Engineer: One glutamate stands out at this site, a target loop residue that several binder side chains meet at once. The target is a dienelactone hydrolase domain-containing protein from Agaricomycetes, and the design is a 69-residue minibinder.

Target sequence: MSFCKDCVQGVRHEGEAQGTLMSIGGVACYVATPTIDYPKDKVILFLPDVFGIQLINAKLLADDFAINGFKVIAIDYFNGDSLPAGAMSSPSFDLKAWFAKHGSEQTRPSLDKVIAALKEEGVTKFGATGYCFGGRYTFDLAFENVIQCSVISHPSLLKVPDDLQTYFIKSQAPLLINSCEFDERFPAEAQAKADEIFGDGKFAPGYKREYFPGCTHGFAVRGDITKPLIKAGKEGSFKAAVEFFREHL

Starting binder: QIKNPKDLYDAVVEGEDPEKLKDILPDKNFLLDVIDDRIEELGPDKFTKEDRKNVKKSLKYIEEQEKKQ

Computed backbone of the complex, before any changes:
């Protein structure tokens, strides 16, 4: 047995989802529960990208956190209307209309209902792992100190530097940013600004940024894992997230 | 008229003057979504420094127009 007690259990790139679809606060959620002993008063909120919780990759990733001892709640804040696979490259898809229907006025109330229901069930500490679109809501929750540990991966919808400055001023949650080389939504200059604002011990709660060369936007959840750098980025960002939650949640 | 994300991507990365594209350039978030999706689809090795420069030119134009409202 070559088990390392400090090792992160690996990422599954394919297979069957092991969690349960259920309603929390009236909102559809995918729930991944550890099979090992774990703190019952803590959860990780999995805040998906625009492909939502229907994407098998999101379910497998939530399961991977649960294998590492964290209860995960992946929230369908798109109410069954997440972006279909391939929509971004479809000539007929109206992406602008989709975003108009899924702004914060439509998505945030579902997130609030889930959090309130979890608090009523006895949850007292919340981590969040937000991907792309979910990075926006991770920041918003952290601004309000609803969450105690933040991980964002290839975030979108952040206004740089304004949202970084606001996080610095308002949030007490340690922050991990999983970033990559080819991400026009969070490019090199935004990554550098994050280091300038939070780095060198300036952000007392804690700050870390990981950088994954050769990776594109979405790498933490999806991407062509036949390319070694993309596989390494997917696995590495997950490992960094688990280590960060172990340290700070 | 450019009606789909692929044609928008091509026009922007080919370096068309943003002023000439003003009626079809979307808001910043939509353009960024289109650009990143195409980079992923085509592979990052197909997205050159010149392509990135042209994208930044259009983004700067959009940001300037948004300030004017």
């Amino acid at each position: 047995m070559s088990f390392c007690k400090d090792c992160v259990q690996g990422v599954r790139h394919e297979g069957e989802a092991q969690g349960t679809l259920m309603s929390i606060g009236g909102v559809a959620c995918y729930v991944a529960t550890p099979t090992i002993d774990y703190p019952k008063d803590k959860v990780i909120l999995f805040l998906p990208d625009v492909f939502g919780i229907q994407l098998i990759n999101a379910k497998l990733l939530a399961d991977d956190f649960a294998i590492n001892g964290f209860k995960v709640i992946a929230i369908d804040y798109f109410n069954g209307d997440s972006l279909p696979a391939g929509a971004m490259s479809s000539p007929s898809f109206d992406l602008k209309a989709w975003f108009a229907k899924h702004g914060s006025e439509q998505t945030r109330p579902s997130l609030d209902k889930v959090i309130a229901a979890l608090k009523e069930e006895g949850v007292t500490k919340f981590g969040a792992t937000g991907y792309c679109f979910g990075g926006r809501y991770t920041f918003d929750l952290a601004f309000e100190n609803v969450i105690q540990c933040s991980v964002i991966s290839h975030p979108s919808l952040l206004k740089v530097p304004d949202d970084l400055q606001t996080y610095f001023i308002k949030s007490q949650a340690p922050l991990l940013i999983n970033s990559c080389e080819f991400d026009e939504r969070f490019p090199a200059e935004a990554q550098a600004k994050a280091d300038e604002i939070f780095g060198d011990g300036k952000f007392a709660p804690g700050y870390k940024r990981e950088y994954f060369p050769g990776c594109t936007h979405g790498f933490a959840v999806r991407g062509d894992i036949t390319k070694p750098l993309i596989k390494a980025g997917k696995e590495g960002s997950f490992k960094a997230a688990v280590e960060f939650f172990r340290e700070h949640l | 008229q450019i009606k789909n994300p692929k044609d928008l991507y091509d026009a922007v990365v080919e370096g068309e003057d943003p002023e000439k594209l003003k009626d079809i350039l979307p808001d910043k978030n939509f353009l960024l979504d289109v650009i990143d999706d195409r980079i992923e689809e085509l592979g990052p090795d197909k997205f050159t420094k010149e392509d990135r420069k042209n994208v930044k030119k259009s983004l700067k134009y959009i940001e300037e127009q948004e300030k004017k409202q």

Analyst: That is target Glu184, contacted by binder Leu32, Ile35 and Asp36 in helix 3, Phe47 in the following loop, and Arg52 in helix 4. All structures and binding changes here are computed from modelled interfaces, not measured.

Engineer: What does Asp33Phe + Phe47Tyr do to the binder?

Analyst: Predicted affinity increases greatly, making this the template, the best design so far and the base for further edits. In helix 3, Phe33 gives up a salt bridge to target Arg185 but adds target Val50, Met88 and Leu95 to its contacts, a nonpolar patch that probably suits a ring. Tyr47 adds a hydrogen bond to target Glu184. Either edit could be responsible.

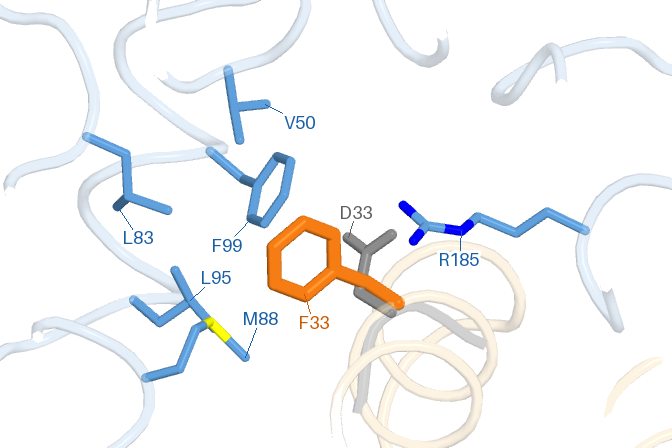
Asp33Phe near target Met88, Leu95, Phe99 and Arg185, with the old side chain gray, the new one orange and target residues blue. In every panel, a dashed line is a polar contact in that particular model; only those that persist from model to model count as bonds in the text.

Engineer: And Glu40Lys + Arg52Phe?

Analyst: It ranks far lower, and the binder cannot be placed reliably. In the template, Glu40 in helix 3 pairs with target Arg222, and Arg52 with target Glu184. Reversing one charge and removing the other presumably breaks both salt bridges.

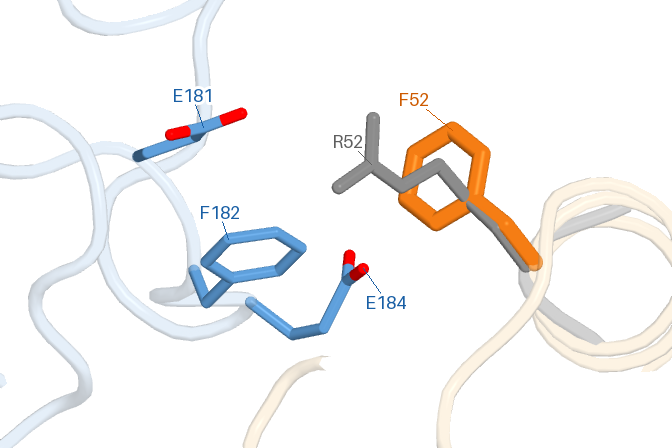
Arg52Phe, laid onto the template's pose, near target Phe182 and Glu184.

Engineer: How about Asn4Leu + Ile35His?

Analyst: Predicted affinity is much lower. Leu4, near the binder's N-terminus, still meets target Pro91, and His35 still meets target Glu184, but the binder shifts, its Asn29 moving from target Leu157 to Phe99. Which edit moves it is unclear.

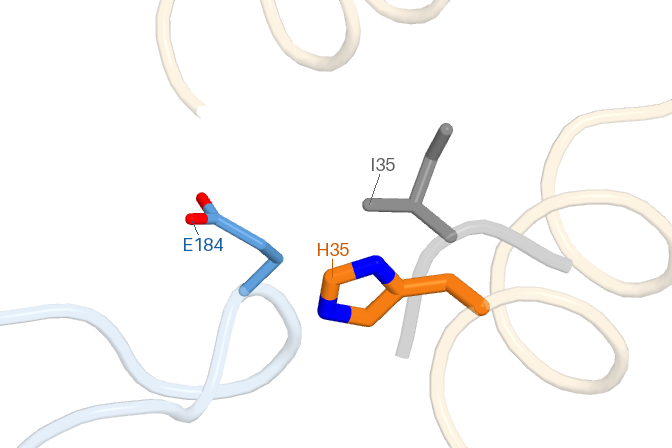
Ile35His beside target Glu184.

Engineer: What comes of Asp36Gly + Arg52Lys?

Analyst: Predicted affinity decreases. Asp36 hydrogen-bonds to the backbone of target Glu184 and Arg185 and pairs with the latter's charge, whereas glycine only grazes that arginine. Lys52 touches target Glu184 without the salt bridge. Both losses plausibly count.

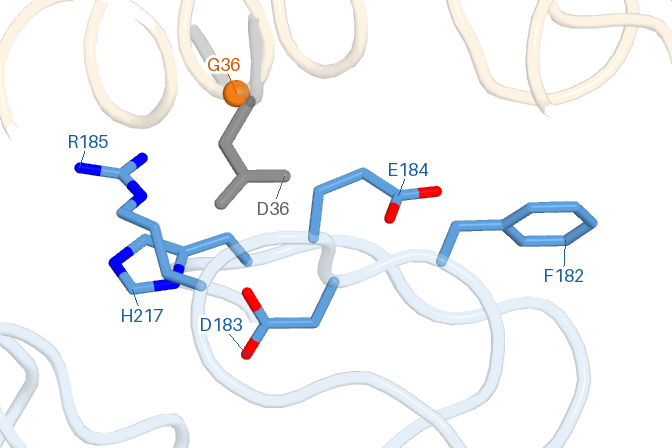
Asp36Gly facing target Asp183, Glu184, Arg185 and His217.

Engineer: And Leu32Phe + Asp36Tyr?

Analyst: That trial ranks far lower, with no dependable binding geometry. Leu32 and Asp36 both lie against target Glu184 and Arg185 in the template, so two bulky rings may simply not fit there.

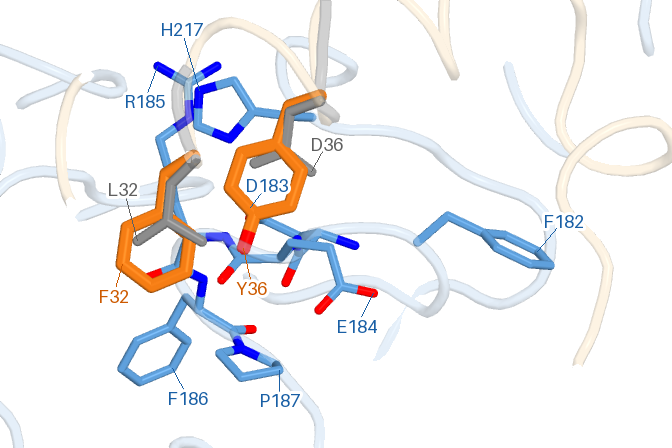
Leu32Phe + Asp36Tyr, laid onto the template's pose, near target Glu184, Arg185 and His217.

Engineer: How does Phe30Tyr + Pro44Ile fare?

Analyst: It ranks lower. Phe30 in helix 3 rests on target Leu95, Lys96 and Phe99, while tyrosine keeps only the leucine, perhaps because its hydroxyl suits that surface poorly. Ile44 retains the proline's contacts with target Phe182 and Thr216, but binder Ile35 and Tyr47 lose their packing against target Glu184.

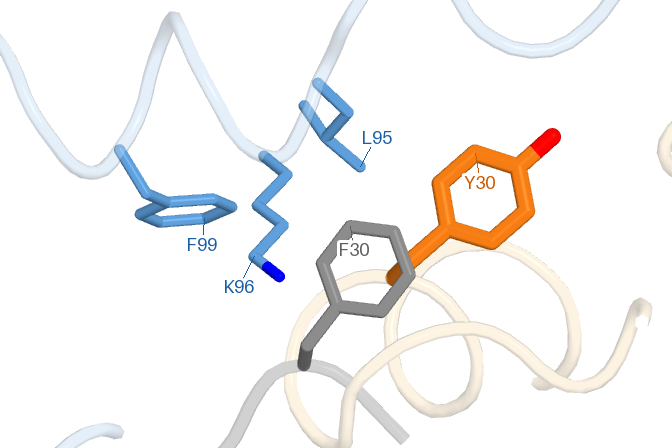
Phe30Tyr beside target Leu95, Lys96 and Phe99.

Engineer: What about Asp37Tyr + Tyr47Met?

Analyst: Predicted affinity is lower. Tyr37 in helix 3 touches target Met88, as the aspartate does. Met47 makes no lasting target contact, so losing the tyrosine's hydrogen bond and packing at target Glu184 is a likely cost.

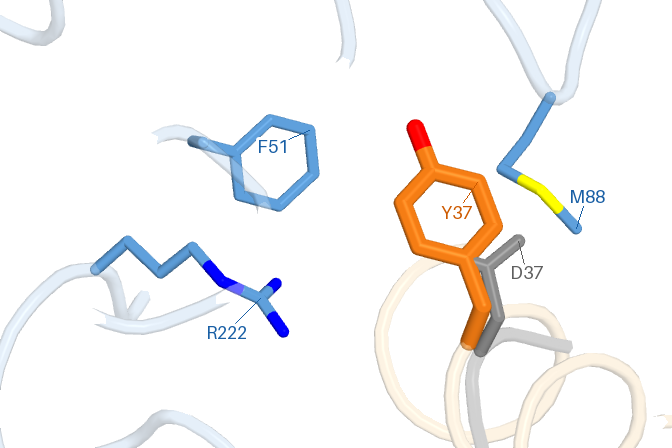
Asp37Tyr near target Phe51, Met88 and Arg222.

Engineer: And Glu40Asp + Arg52Met?

Analyst: Predicted affinity decreases sharply. Asp40 keeps the salt bridge to target Arg222 and adds a hydrogen bond to target Thr216. Uncharged Met52, however, only brushes target Glu184, and binder Ile35 and Tyr47 stop packing there. That points to position 52, without isolating it.

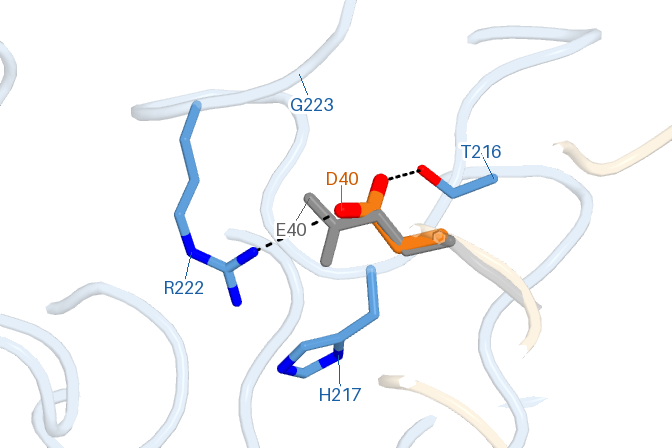
Glu40Asp near target Thr216 and Arg222.

Engineer: What does Asp37Phe + Glu41Leu give?

Analyst: It ranks far higher and becomes the template. Phe37 lies against target Met88, whose nonpolar side chain probably prefers a ring to a carboxylate. Leu41, a helical turn along, has no stable contact, where the glutamate skims target Ser89. Binder Glu40 also gains packing against target Arg222. Shedding two negative charges might help too, but the edits cannot be separated.

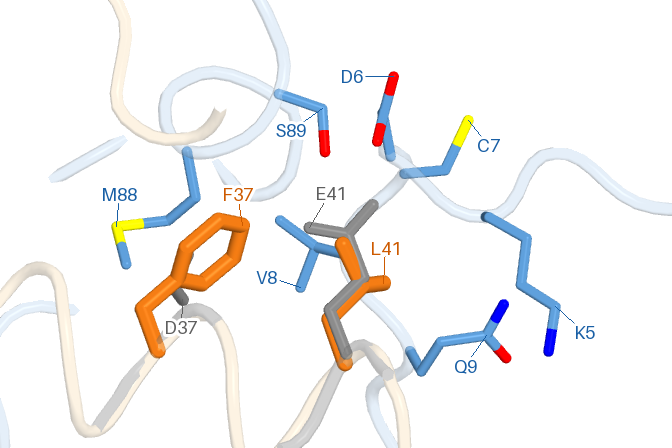
Asp37Phe + Glu41Leu with target residues including Met88 and Ser89.

Engineer: How about Leu41Met + Tyr47Asn?

Analyst: Predicted affinity is much lower. Position 41 still has no steady partner. Asn47 loses the tyrosine's hold on target Glu184 and scarcely reaches target Phe182, and binder Arg52 loses its salt bridge as well. The tyrosine may help keep that pair aligned.

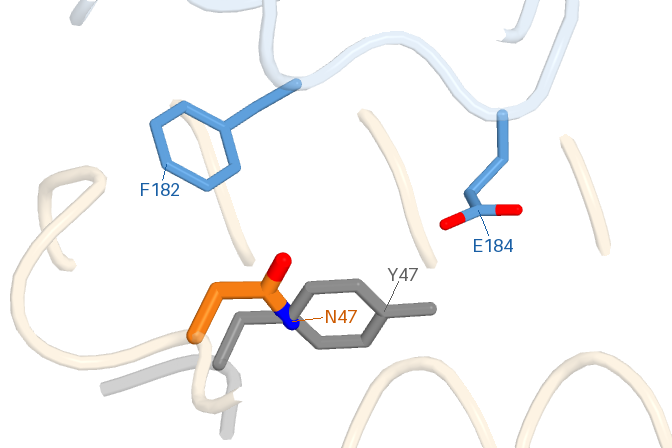
Tyr47Asn beside target Phe182 and Glu184.

Engineer: And Ile35Asn + Asp36Asn?

Analyst: This ranks far lower. Asn35 hardly meets target Glu184. Asn36 hydrogen-bonds to target Asp183 and His217 but loses the salt bridge and backbone bond to target Arg185, while binder Tyr47 loses its hydrogen bond. Asp36 sits close to the like charge of target Asp183, yet any relief from neutralizing it seems outweighed.

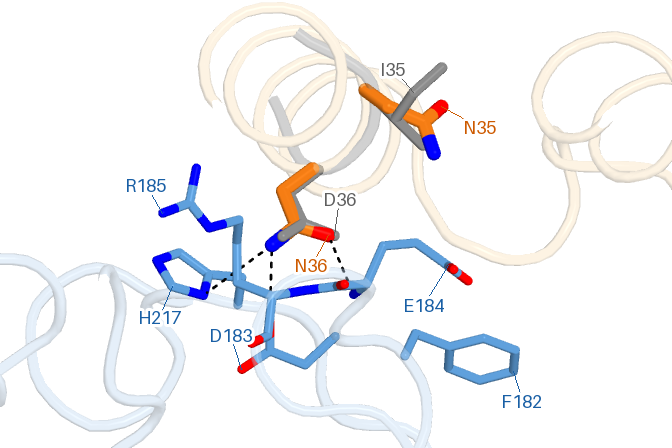
Ile35Asn + Asp36Asn facing target Asp183, Glu184, Arg185 and His217.

Engineer: What happens with Phe30Met + Arg38His?

Analyst: Predicted affinity increases, and both edits join the template. Met30 keeps the contacts with target Leu95, Lys96 and Phe99. His38, also in helix 3, lightly touches target Met88, where arginine has no steady contact, and binder Phe33 now reaches target Leu83. Flexible methionine may let the helix settle better, though the histidine could contribute.

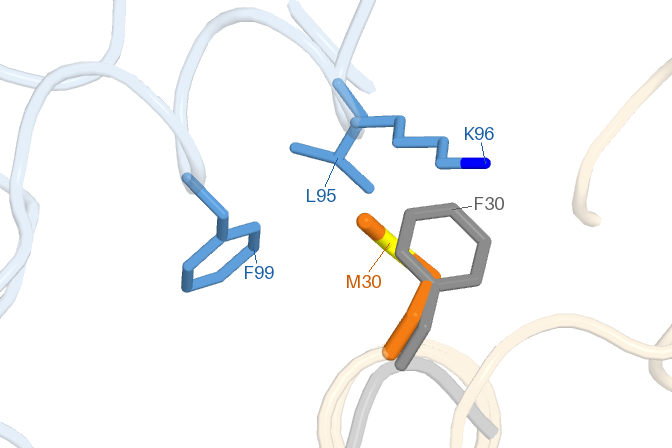
Phe30Met beside target Leu95, Lys96 and Phe99.

Engineer: And Pro5Leu + Tyr47Arg?

Analyst: Predicted affinity decreases steeply. Leu5 in helix 1 keeps the proline's contact with target Met88. Arg47 forms a salt bridge to target Glu184, but binder Arg52 loses its own, and the ring's packing against target Phe182 goes. The two arginines may compete for one carboxylate.

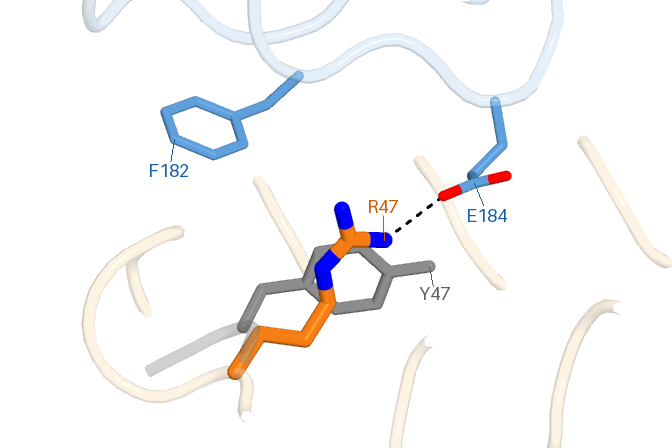
Tyr47Arg beside target Phe182 and Glu184.

Engineer: How does Phe33Asp + Pro44Ser compare?

Analyst: It ranks far lower. Asp33 regains the salt bridge to target Arg185 but loses target Leu83, Met88 and Leu95, while Ser44 in the loop loses target Thr216. Together with the first trial, this suggests that nonpolar packing at position 33 is worth more than the charge pair.

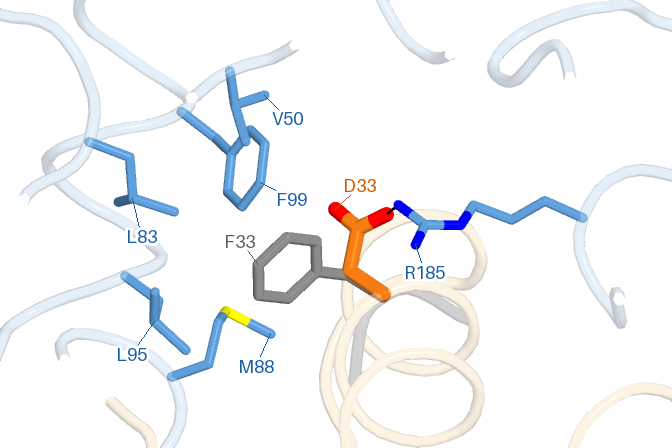
Phe33Asp near target Leu83, Met88, Leu95, Phe99 and Arg185.

Engineer: What about Leu32Asp + Phe33Asp?

Analyst: Predicted affinity is far lower, and no trustworthy complex emerges. Asp32 would put a negative charge beside target Glu184, and Asp33 would take the ring away from the nonpolar patch. Both probably hurt.

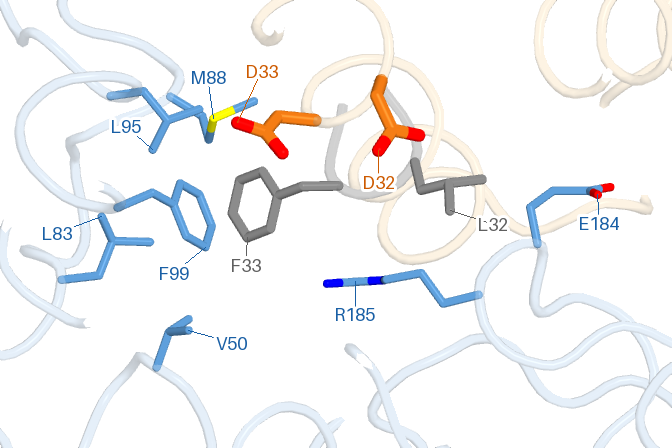
Leu32Asp + Phe33Asp, laid onto the template's pose, near target Met88, Phe99, Glu184 and Arg185.

Engineer: And Asn29Lys + Arg52Asn?

Analyst: It ranks much lower, with the binder's placement uncertain. In the template, Asn29 in helix 3 touches target Leu157, an unlikely partner for a charge. Short, neutral Asn52 cannot make the arginine's salt bridge to target Glu184, which may be the larger problem.

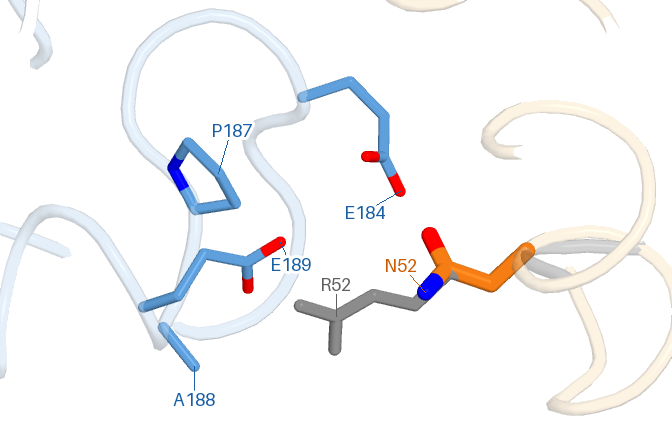
Arg52Asn, laid onto the template's pose, near target Glu184 and Glu189.

Engineer: Which design is best overall?

Analyst: The template carrying Phe30Met + Asp33Phe + Asp37Phe + Arg38His + Glu41Leu + Phe47Tyr. Its predicted affinity is far higher than the starting binder's, and its interface is modelled with confidence.

Final binder: QIKNPKDLYDAVVEGEDPEKLKDILPDKNMLLFVIDFHIELLGPDKYTKEDRKNVKKSLKYIEEQEKKQ

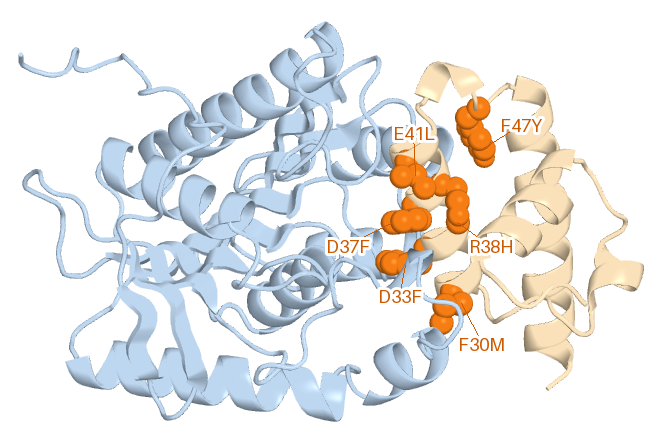
The final complex, with the target pale blue, the binder pale orange and side chains that differ from the start as orange spheres.

Engineer: So what does this target want from a binder?

Analyst: Every trial pairs two edits, so single-position preferences are inferences. The predictions favor nonpolar side chains along helix 3, namely Met30, Phe33 and Phe37, covering target Leu83, Met88, Leu95 and Phe99.

Around target Glu184 and Arg185, they favor specific chemistry: Leu32 and Ile35 for packing, Asp36 for backbone hydrogen bonds and a salt bridge, Tyr47 for its ring and hydroxyl, and Arg52 for pairing with the glutamate. The best design also keeps Glu40 opposite target Arg222 and Pro44 against target Phe182 and Thr216.

They disfavor aspartate at binder positions 32 and 33, polar replacements for Ile35, and giving up Asp36, Tyr47 or Arg52. Even variants with close substitutes, Asn36 or Lys52, rank lower.